Mutating a minibinder against a Flavobacterium RelE/ParE family toxin

Target, a type II toxin-antitoxin system RelE/ParE family toxin: MVKEVVWSEIAELQIKLISELYELQSSKLKAKNLIKEIVTSSMVLKKFPELGTKQEVYPARNYYYRYILTGHYKLIYFISNQSIVIATVFDTRQNPEKLNIFLNENF

Starting binder, 87 residues: SPAFWAEFRRLALLALKFIPPEERPGHFRTVRRILEEINGNDSNALLRMRLIVDYYAPADADEDSEEGYEVDEDDVEKLLDVIDEHE

Predicted structure:
């Protein structure tokens, strides 16, 4: 059975923020193309849910999360019975500890 | 509600502390857009502000953090004027 890709409220708002910041630095067209690329890259997970690399979360060292890369962004997701849930979109140019903290606090 | 506006102001001012001065006009526009799009969804607006803080600030930053930029009174006034227009 093909699972549906579902975006968390946080991930949707993160995309909105990324679009707004990128528009300020570049252009509306380039921001639109970036968002399209991010969303489109997530669709491969419908057929290949385990395609993403396991994302380690400290200190638990669980492997509940996976990620795929699109440009500078990690699309962090987990697989559930009904869905592939995009939990957060993380800009890898940030301190990686922010992702670890987020995953421990929010999921 | 009064609690919403207090928290929204707190987050917007906290973000301002960590936003480089040259990017602050963009921040004022973003705050205005969030308030224009609020449509009764207070928790959505607060989450959007929290994500801005998370983008610019260190993970455990608060109002007392030593890090950040100097924030002049004009920028604070501009930010508060934007918020007051919508309250």
């Amino acid at each position: 059975m093909v699972k549906e890709v579902v975006w968390s409220e946080i991930a949707e708002l993160q995309i909105k923020l990324i679009s707004e910041l990128y528009e300020l630095q570049s252009s509306k067209l380039k921001a639109k193309n970036l968002i399209k690329e991010i969303v489109t890259s997530s669709m491969v997970l419908k057929k290949f849910p385990e395609l993403g690399t396991k994302q380690e979360v400290y200190p638990a060292r669980n492997y509940y999360y996976r990620y795929i890369l699109t440009g500078h962004y990690k699309l962090i997701y987990f697989i559930s019975n009904q869905s592939i849930v995009i939990a957060t979109v993380f800009d890898t140019r940030q301190n990686p500890e922010k992702l670890n903290i987020f995953l421990n606090e929010n999921f | 509600s009064p609690a919403f506006w207090a928290e929204f102001r707190r987050l917007a001012l906290l973000a301002l502390k960590f936003i480089p001065p040259e990017e602050r006009p963009g921040h004022f526009r973003t705050v205005r857009r969030i308030l224009e799009e609020i449509n009764g969804n207070d928790s959505n607006a607060l989450l959007r502000m929290r994500l801005i803080v998370d983008y610019y600030a260190p993970a455990d930053a608060d109002e007392d953090s030593e890090e950040g930029y100097e924030v002049d009174e004009d920028d604070v006034e501009k930010l508060l004027d934007v918020i007051d227009e919508h309250e």

The site lay mainly along the target helix running from E9 to L24, which offered both hydrophobic and charged side chains, and extended to target K98. The binder met it with its second and third helices and the following loop. All structures and binding effects described here were computed, and would need to be confirmed by experiment. Each mutant was made from the running best, initially the starting binder, and compared with it. Mutations always refer to the binder.

Mutant 1. R33Q+L47R+R48M replaced two arginines that formed salt bridges with target E20, and a leucine that packed against target E9, I10 and L13. R48 had also lain against target L13 and K16. Predicted binding was greatly reduced, and no reliable complex was obtained. Losing the charge pairs while putting a charge into a hydrophobic contact could explain this, although the three effects could not be separated.

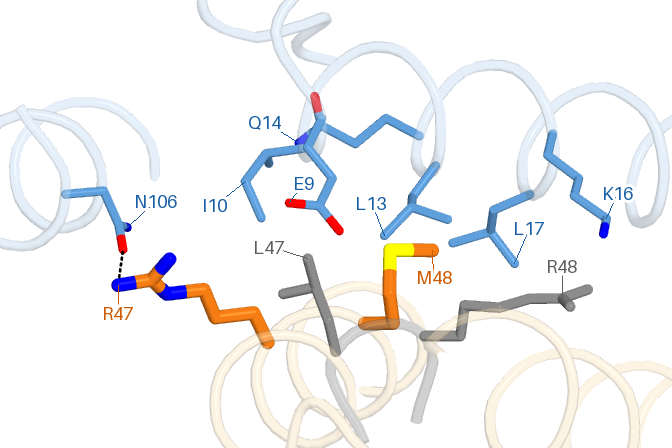
R48M and L47R near target E9, I10, L13 and K16, with old side chains in gray, new ones in orange and target residues in blue. The close-ups each come from a single predicted structure, whose polar contacts are dashed; the text counts only contacts that most of the models share.

Mutant 2. G26D added an acidic side chain in helix 2, where glycine had only grazed target L24. The mutation reduced predicted binding and left the binder's placement uncertain. A carboxylate may have been a poor neighbor for leucine, but the original contact was too slight to settle the cause.

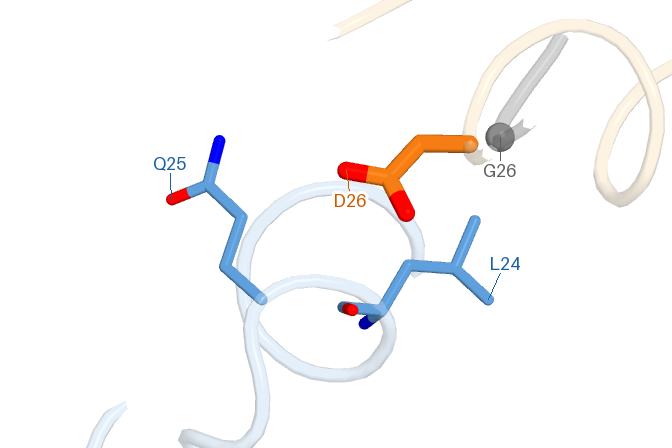
G26D beside target L24 and Q25.

Mutant 3. Y55K changed a helix 3 tyrosine that packed on target L21 and made a backbone hydrogen bond to target K98. A large reduction in predicted binding followed, with no dependable docking. The slender lysine probably could not replace the broad packing surface of the ring.

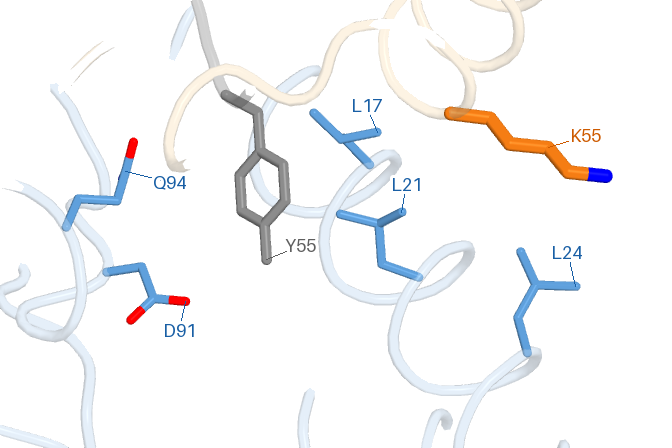
Y55K, overlaid on the earlier design's pose, with target L17, L21 and D91.

Mutant 4. E37S+L51M removed the salt bridge to target K16 and altered the leucine resting on target L13 and Q14. Predicted binding was sharply reduced, and the complex could not be modelled with confidence. Serine is uncharged and methionine is more flexible than leucine, so either mutation might have been responsible.

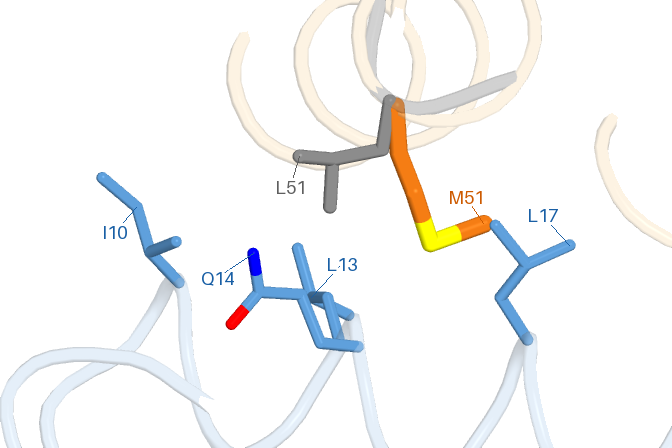
L51M, overlaid on the earlier design's pose, with target I10, L13, Q14 and L17.

Mutant 5. R33L put a hydrophobic residue in place of the helix 2 arginine paired with target E20. With this single mutation, predicted binding was reduced and the pose became uncertain. Leucine cannot complement a carboxylate, which suggested that the salt bridge had been useful.

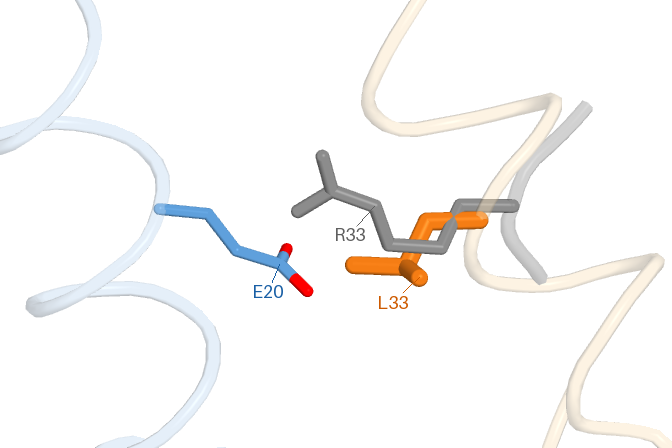
R33L opposite target E20.

Mutant 6. E37Y exchanged the acidic partner of target K16 for an aromatic residue. The result was greatly reduced predicted binding, without a trustworthy pose. Both the small serine of mutant 4 and this large tyrosine lacked a negative charge, making the lost salt bridge a likelier cause than size.

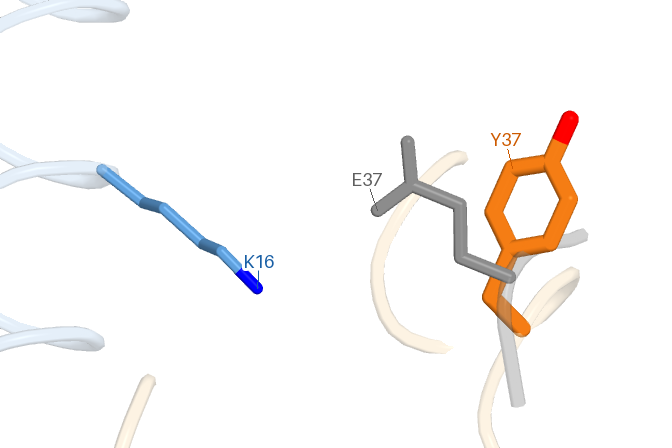
E37Y opposite target K16.

Mutant 7. Y56F removed the hydroxyl from a helix 3 residue that only brushed target L21 and K98. Predicted binding was improved, and Y56F entered the running best. F56 packed on target L21, while the neighboring binder residue Y55 gained contact with target L17. The less polar ring apparently settled more closely against the leucine surface in this background.

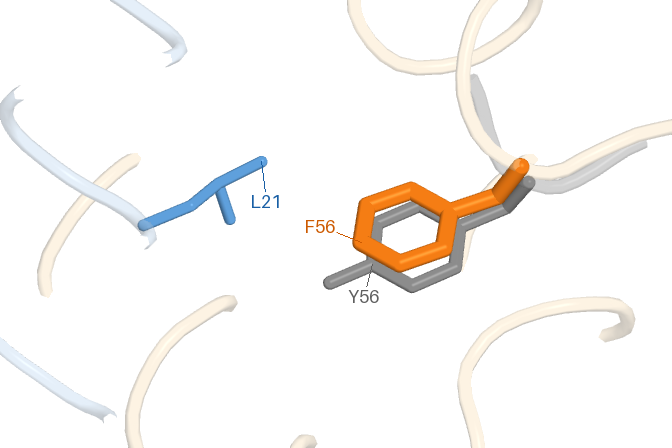
Y56F beside target L21.

Mutant 8. G26P+Y55A+F56Y altered the glycine near target L24, the tyrosine that by then packed on target L17, L21 and D91 and hydrogen-bonded to D91, and the phenylalanine on target L21. Together they greatly reduced predicted binding, and no convincing complex emerged. Alanine would have stripped away much of the packing, and proline may have disturbed helix 2, but neither was tested alone.

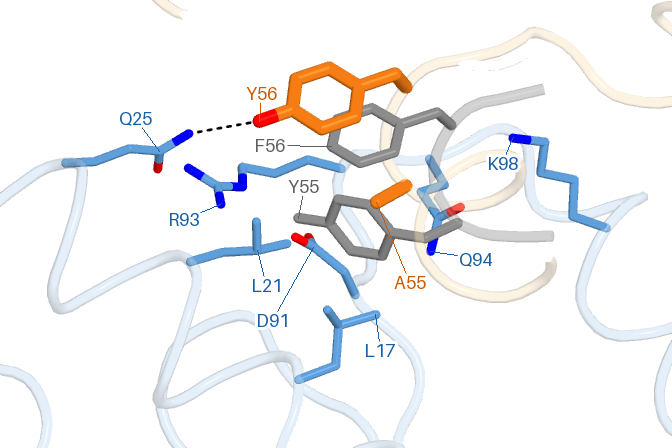
Y55A and F56Y with target L17, L21, D91 and K98.

Mutant 9. I52M replaced a branched helix 3 side chain that packed on target L17 with a longer, unbranched one. Predicted binding was reduced, and the docking was unreliable. Since both residues are hydrophobic, the likely difficulty was methionine's shape or flexibility.

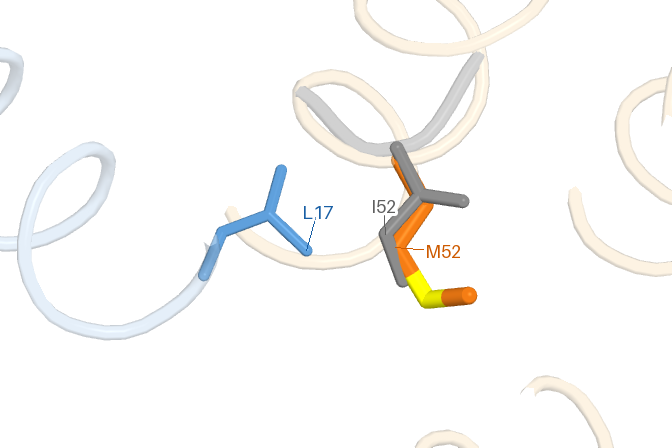
I52M, overlaid on the earlier design's pose, with target L17.

Mutant 10. D54F changed a helix 3 aspartate whose contact was a backbone hydrogen bond to target K98. This improved predicted binding, and the mutation was carried forward. F54 kept the hydrogen bond and added packing against target F90, K98 and F102. The ring seemed to exploit an aromatic patch that aspartate had left unused, while the backbone interaction survived the exchange of side chains.

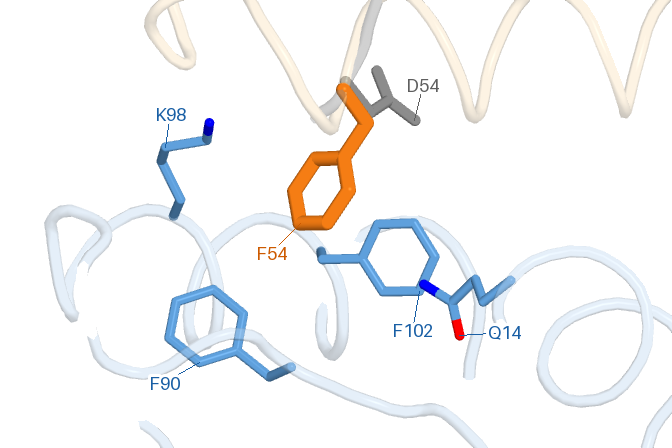
D54F with target Q14, F90, K98 and F102.

Mutant 11. A59K lengthened a loop residue that lay in light contact with target K98 and I101. Predicted binding was strongly reduced, with no well-defined pose. The added lysine may have been repelled by target K98 or been too large for the space.

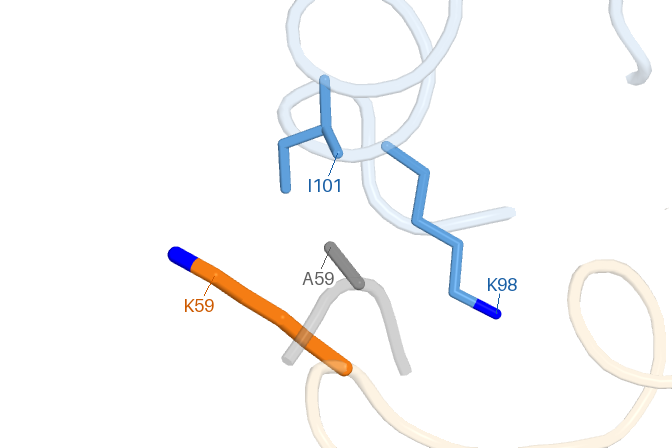
A59K near target K98 and I101.

Mutant 12. F54K substituted lysine for the ring that packed on target F90, K98 and F102. The mutant showed greatly reduced predicted binding and could not be placed reliably. It presumably gave up the aromatic packing while bringing a positive charge close to target K98.

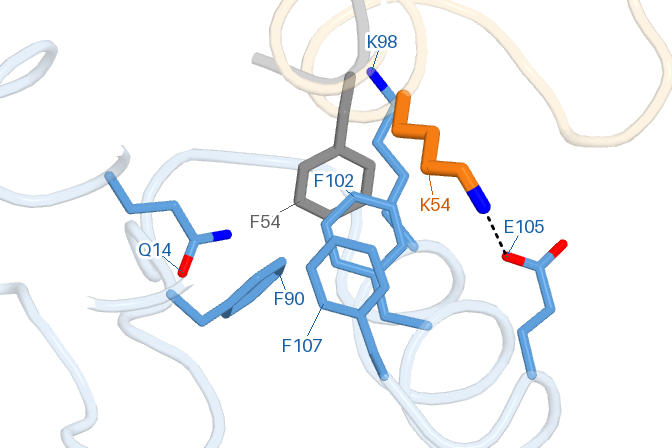
F54K with target F90, K98 and F102.

Mutant 13. N44R+Y55R introduced two arginines into helix 3. N44 had hydrogen-bonded to target E9, and Y55 had packed on target L17, L21 and D91, with a hydrogen bond to D91. Predicted binding was improved, and both mutations joined the running best. R44 formed a salt bridge with target E9 and packed on target L13. R55 kept the leucine contacts and formed a salt bridge with target D91, despite approaching the like-charged target R93. Either new charge pair could have helped. The contrast with mutant 3 suggested that arginine's longer reach and flat guanidinium group suited position 55 better than lysine did, although the backgrounds differed.

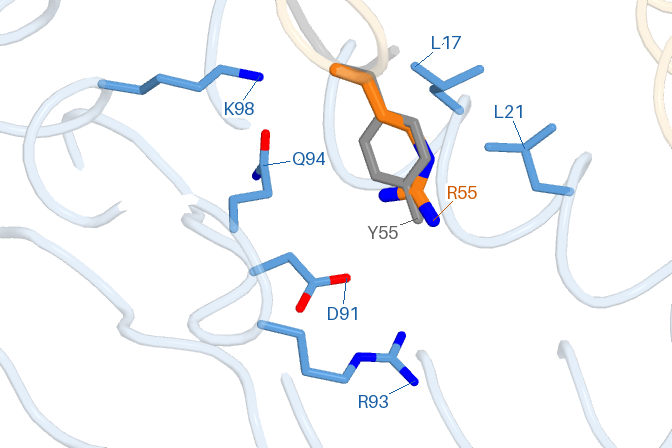
Y55R with target L17, L21, D91 and R93.

Mutant 14. L51Y+R55I replaced the leucine now packed against target L13, Q14 and F102, along with the arginine spanning target L17, L21 and D91. The pair caused a large reduction in predicted binding and gave no credible pose. Tyrosine may have crowded the interface, and isoleucine could offer no polar partner to target D91.

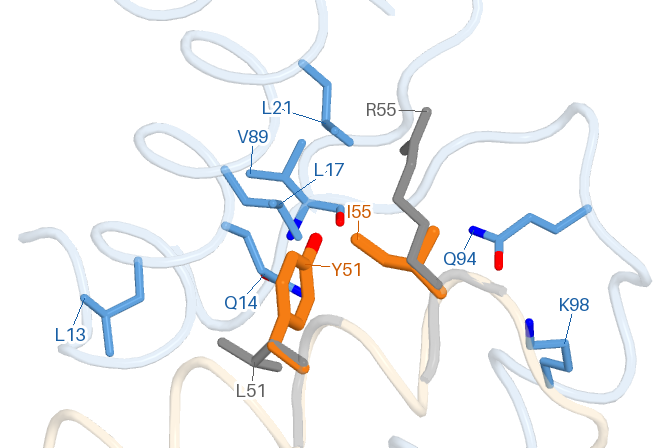
L51Y and R55I, overlaid on the earlier design's pose, with target L13, Q14, L17 and L21.

Mutant 15. L51Q placed a polar residue of similar size at the contact with target L13, Q14 and F102. Predicted binding was again greatly reduced, and the binder's position was uncertain. An amide would probably be costly to bury among these largely nonpolar neighbors. This mutation, tested alone, showed the importance of position 51 more clearly than mutants 4 and 14 could.

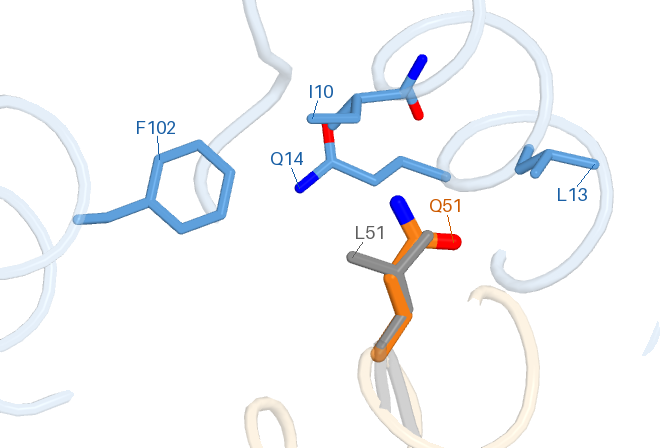
L51Q, overlaid on the earlier design's pose, with target I10, L13, Q14 and F102.

Mutant 16. R44N+L47V reverted the arginine that contacted target E9 and L13, and shortened the leucine lying on target E9, I10 and L13. Predicted binding was reduced by a wide margin. N44 made no salt bridge and scarcely reached target L13, while V47 kept only its packing on that leucine. Shortening both side chains apparently left this end of the site poorly covered, though their separate contributions were unknown.

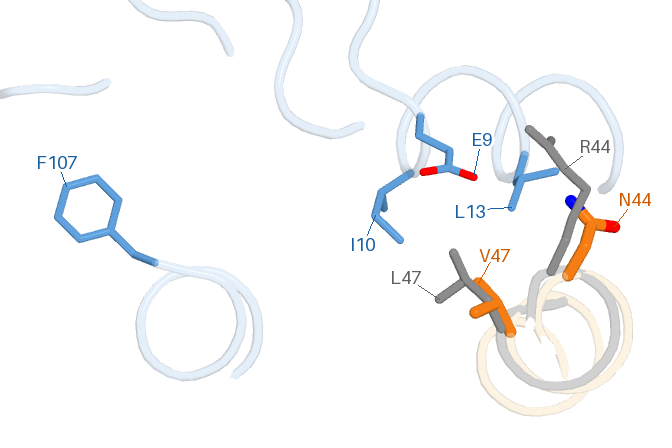
L47V and R44N with target E9, I10 and L13.

Mutant 17. I52V+F56Y trimmed the isoleucine on target L17 and restored the hydroxyl to the ring packed on target L21. The combination improved predicted binding and became the running best. V52 still packed on target L17, Y56 only skimmed target L21 and K98, and binder R55 no longer lay close to target R93. Relief of that repulsion may have helped, but the contacts gave no clear explanation. The advantage of F56 in mutant 7 may have depended on its neighbors, or been outweighed here by the valine.

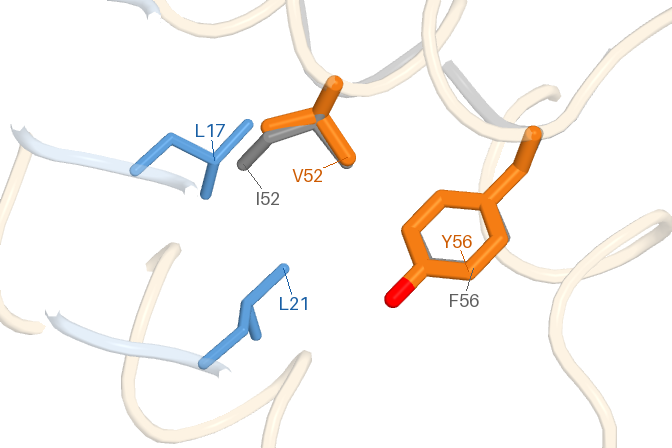
F56Y and I52V with target L17 and L21.

Mutant 18. K78A removed a lysine from helix 4 that had no lasting contact with the target. Predicted binding was essentially unchanged, and the running best kept K78. The alanine also made no steady contact, consistent with a position outside the interface.

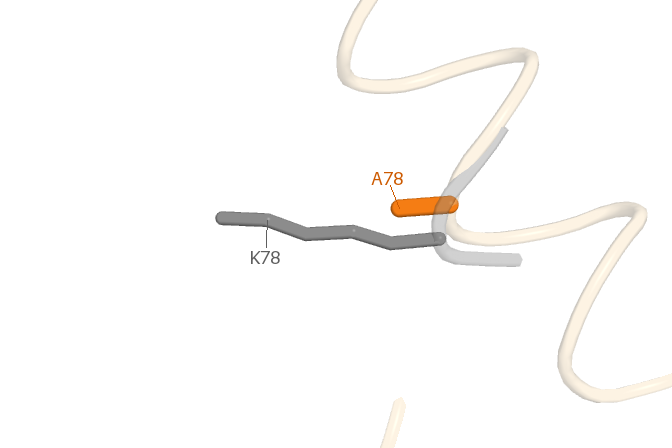
K78A, with no target residue near enough to be drawn.

Mutant 19. R29L+T30I+F54H changed two helix 2 residues and the ring on target F90, K98 and F102. R29 had only grazed target L24, and T30 had lightly touched target L17 and L21. Predicted binding was improved, and all three mutations were kept. L29 remained marginal, whereas I30 packed on target L17, E20, L21 and L24. H54 retained the backbone hydrogen bond to target K98 and packed only on target F102. Elsewhere, binder R48 regained its salt bridge with target E20, binder R44 lost its bridge with target E9, and binder A59 lost packing on target K98. Filling the leucine-rich surface with isoleucine was a plausible source of the gain, but no mutant isolated it.

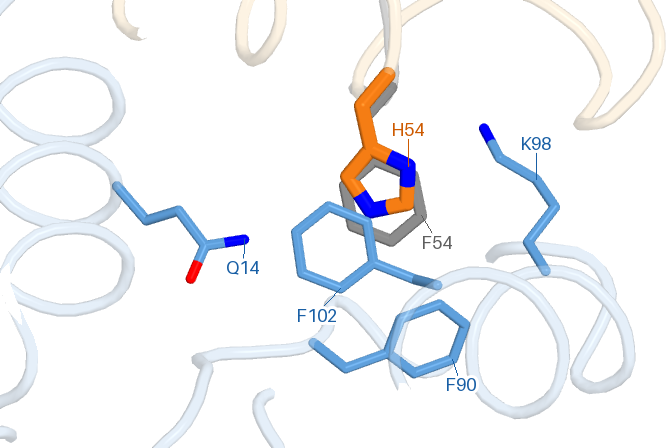
F54H with target Q14, F90, K98 and F102.

Mutant 19 was the best design overall. It differed from the starting binder by R29L+T30I+N44R+I52V+D54H+Y55R, its predicted binding was greatly improved over the start, and its interface was modelled with confidence.

Final binder: SPAFWAEFRRLALLALKFIPPEERPGHFLIVRRILEEINGNDSRALLRMRLVVHRYAPADADEDSEEGYEVDEDDVEKLLDVIDEHE

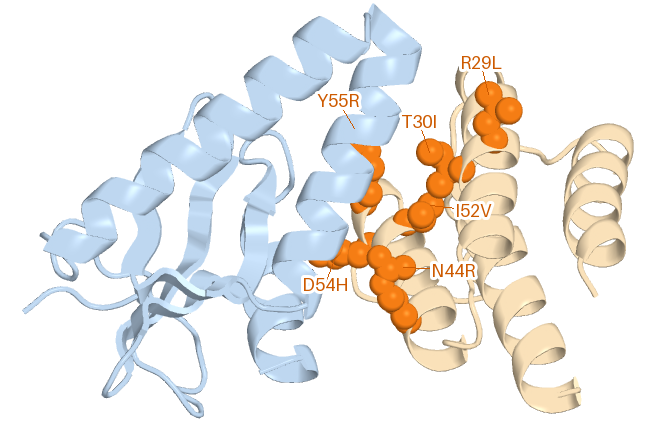
The whole final complex, with the target in pale blue, the binder in pale orange and the side chains that differ from the start as orange spheres.

The predictions favored a binder that covered the target's hydrophobic strip of I10, L13, L17, L21 and L24 with well-fitted aliphatic side chains. These were leucine at binder positions 47 and 51, valine or isoleucine at 52, and isoleucine at 30, although I30 and V52 were seen only alongside other mutations. Beside the strip, the predictions favored complementary charges, with binder R33 and R48 facing target E20 and binder E37 facing target K16.

Toward target F102, a ring at binder position 54 was favored, either phenylalanine or, in combination, histidine. The backbone at 54 and 57 hydrogen-bonded to target K98, and the small A59 packed on target I101. Position 55 accepted tyrosine or arginine against target L21, and position 56 accepted either tyrosine or phenylalanine. The arginines at 44 and 55 ended with packing contacts, on target L13 and L21 respectively, so their earlier salt bridges did not appear essential.

The predictions argued against removing the charge at binder position 33 or 37, placing glutamine at 51, methionine at 52 or aspartate at 26, and shortening 44 and 47 together. Lysine was strongly disfavored at 54, 55 and 59, all of which lay near the target's own K98.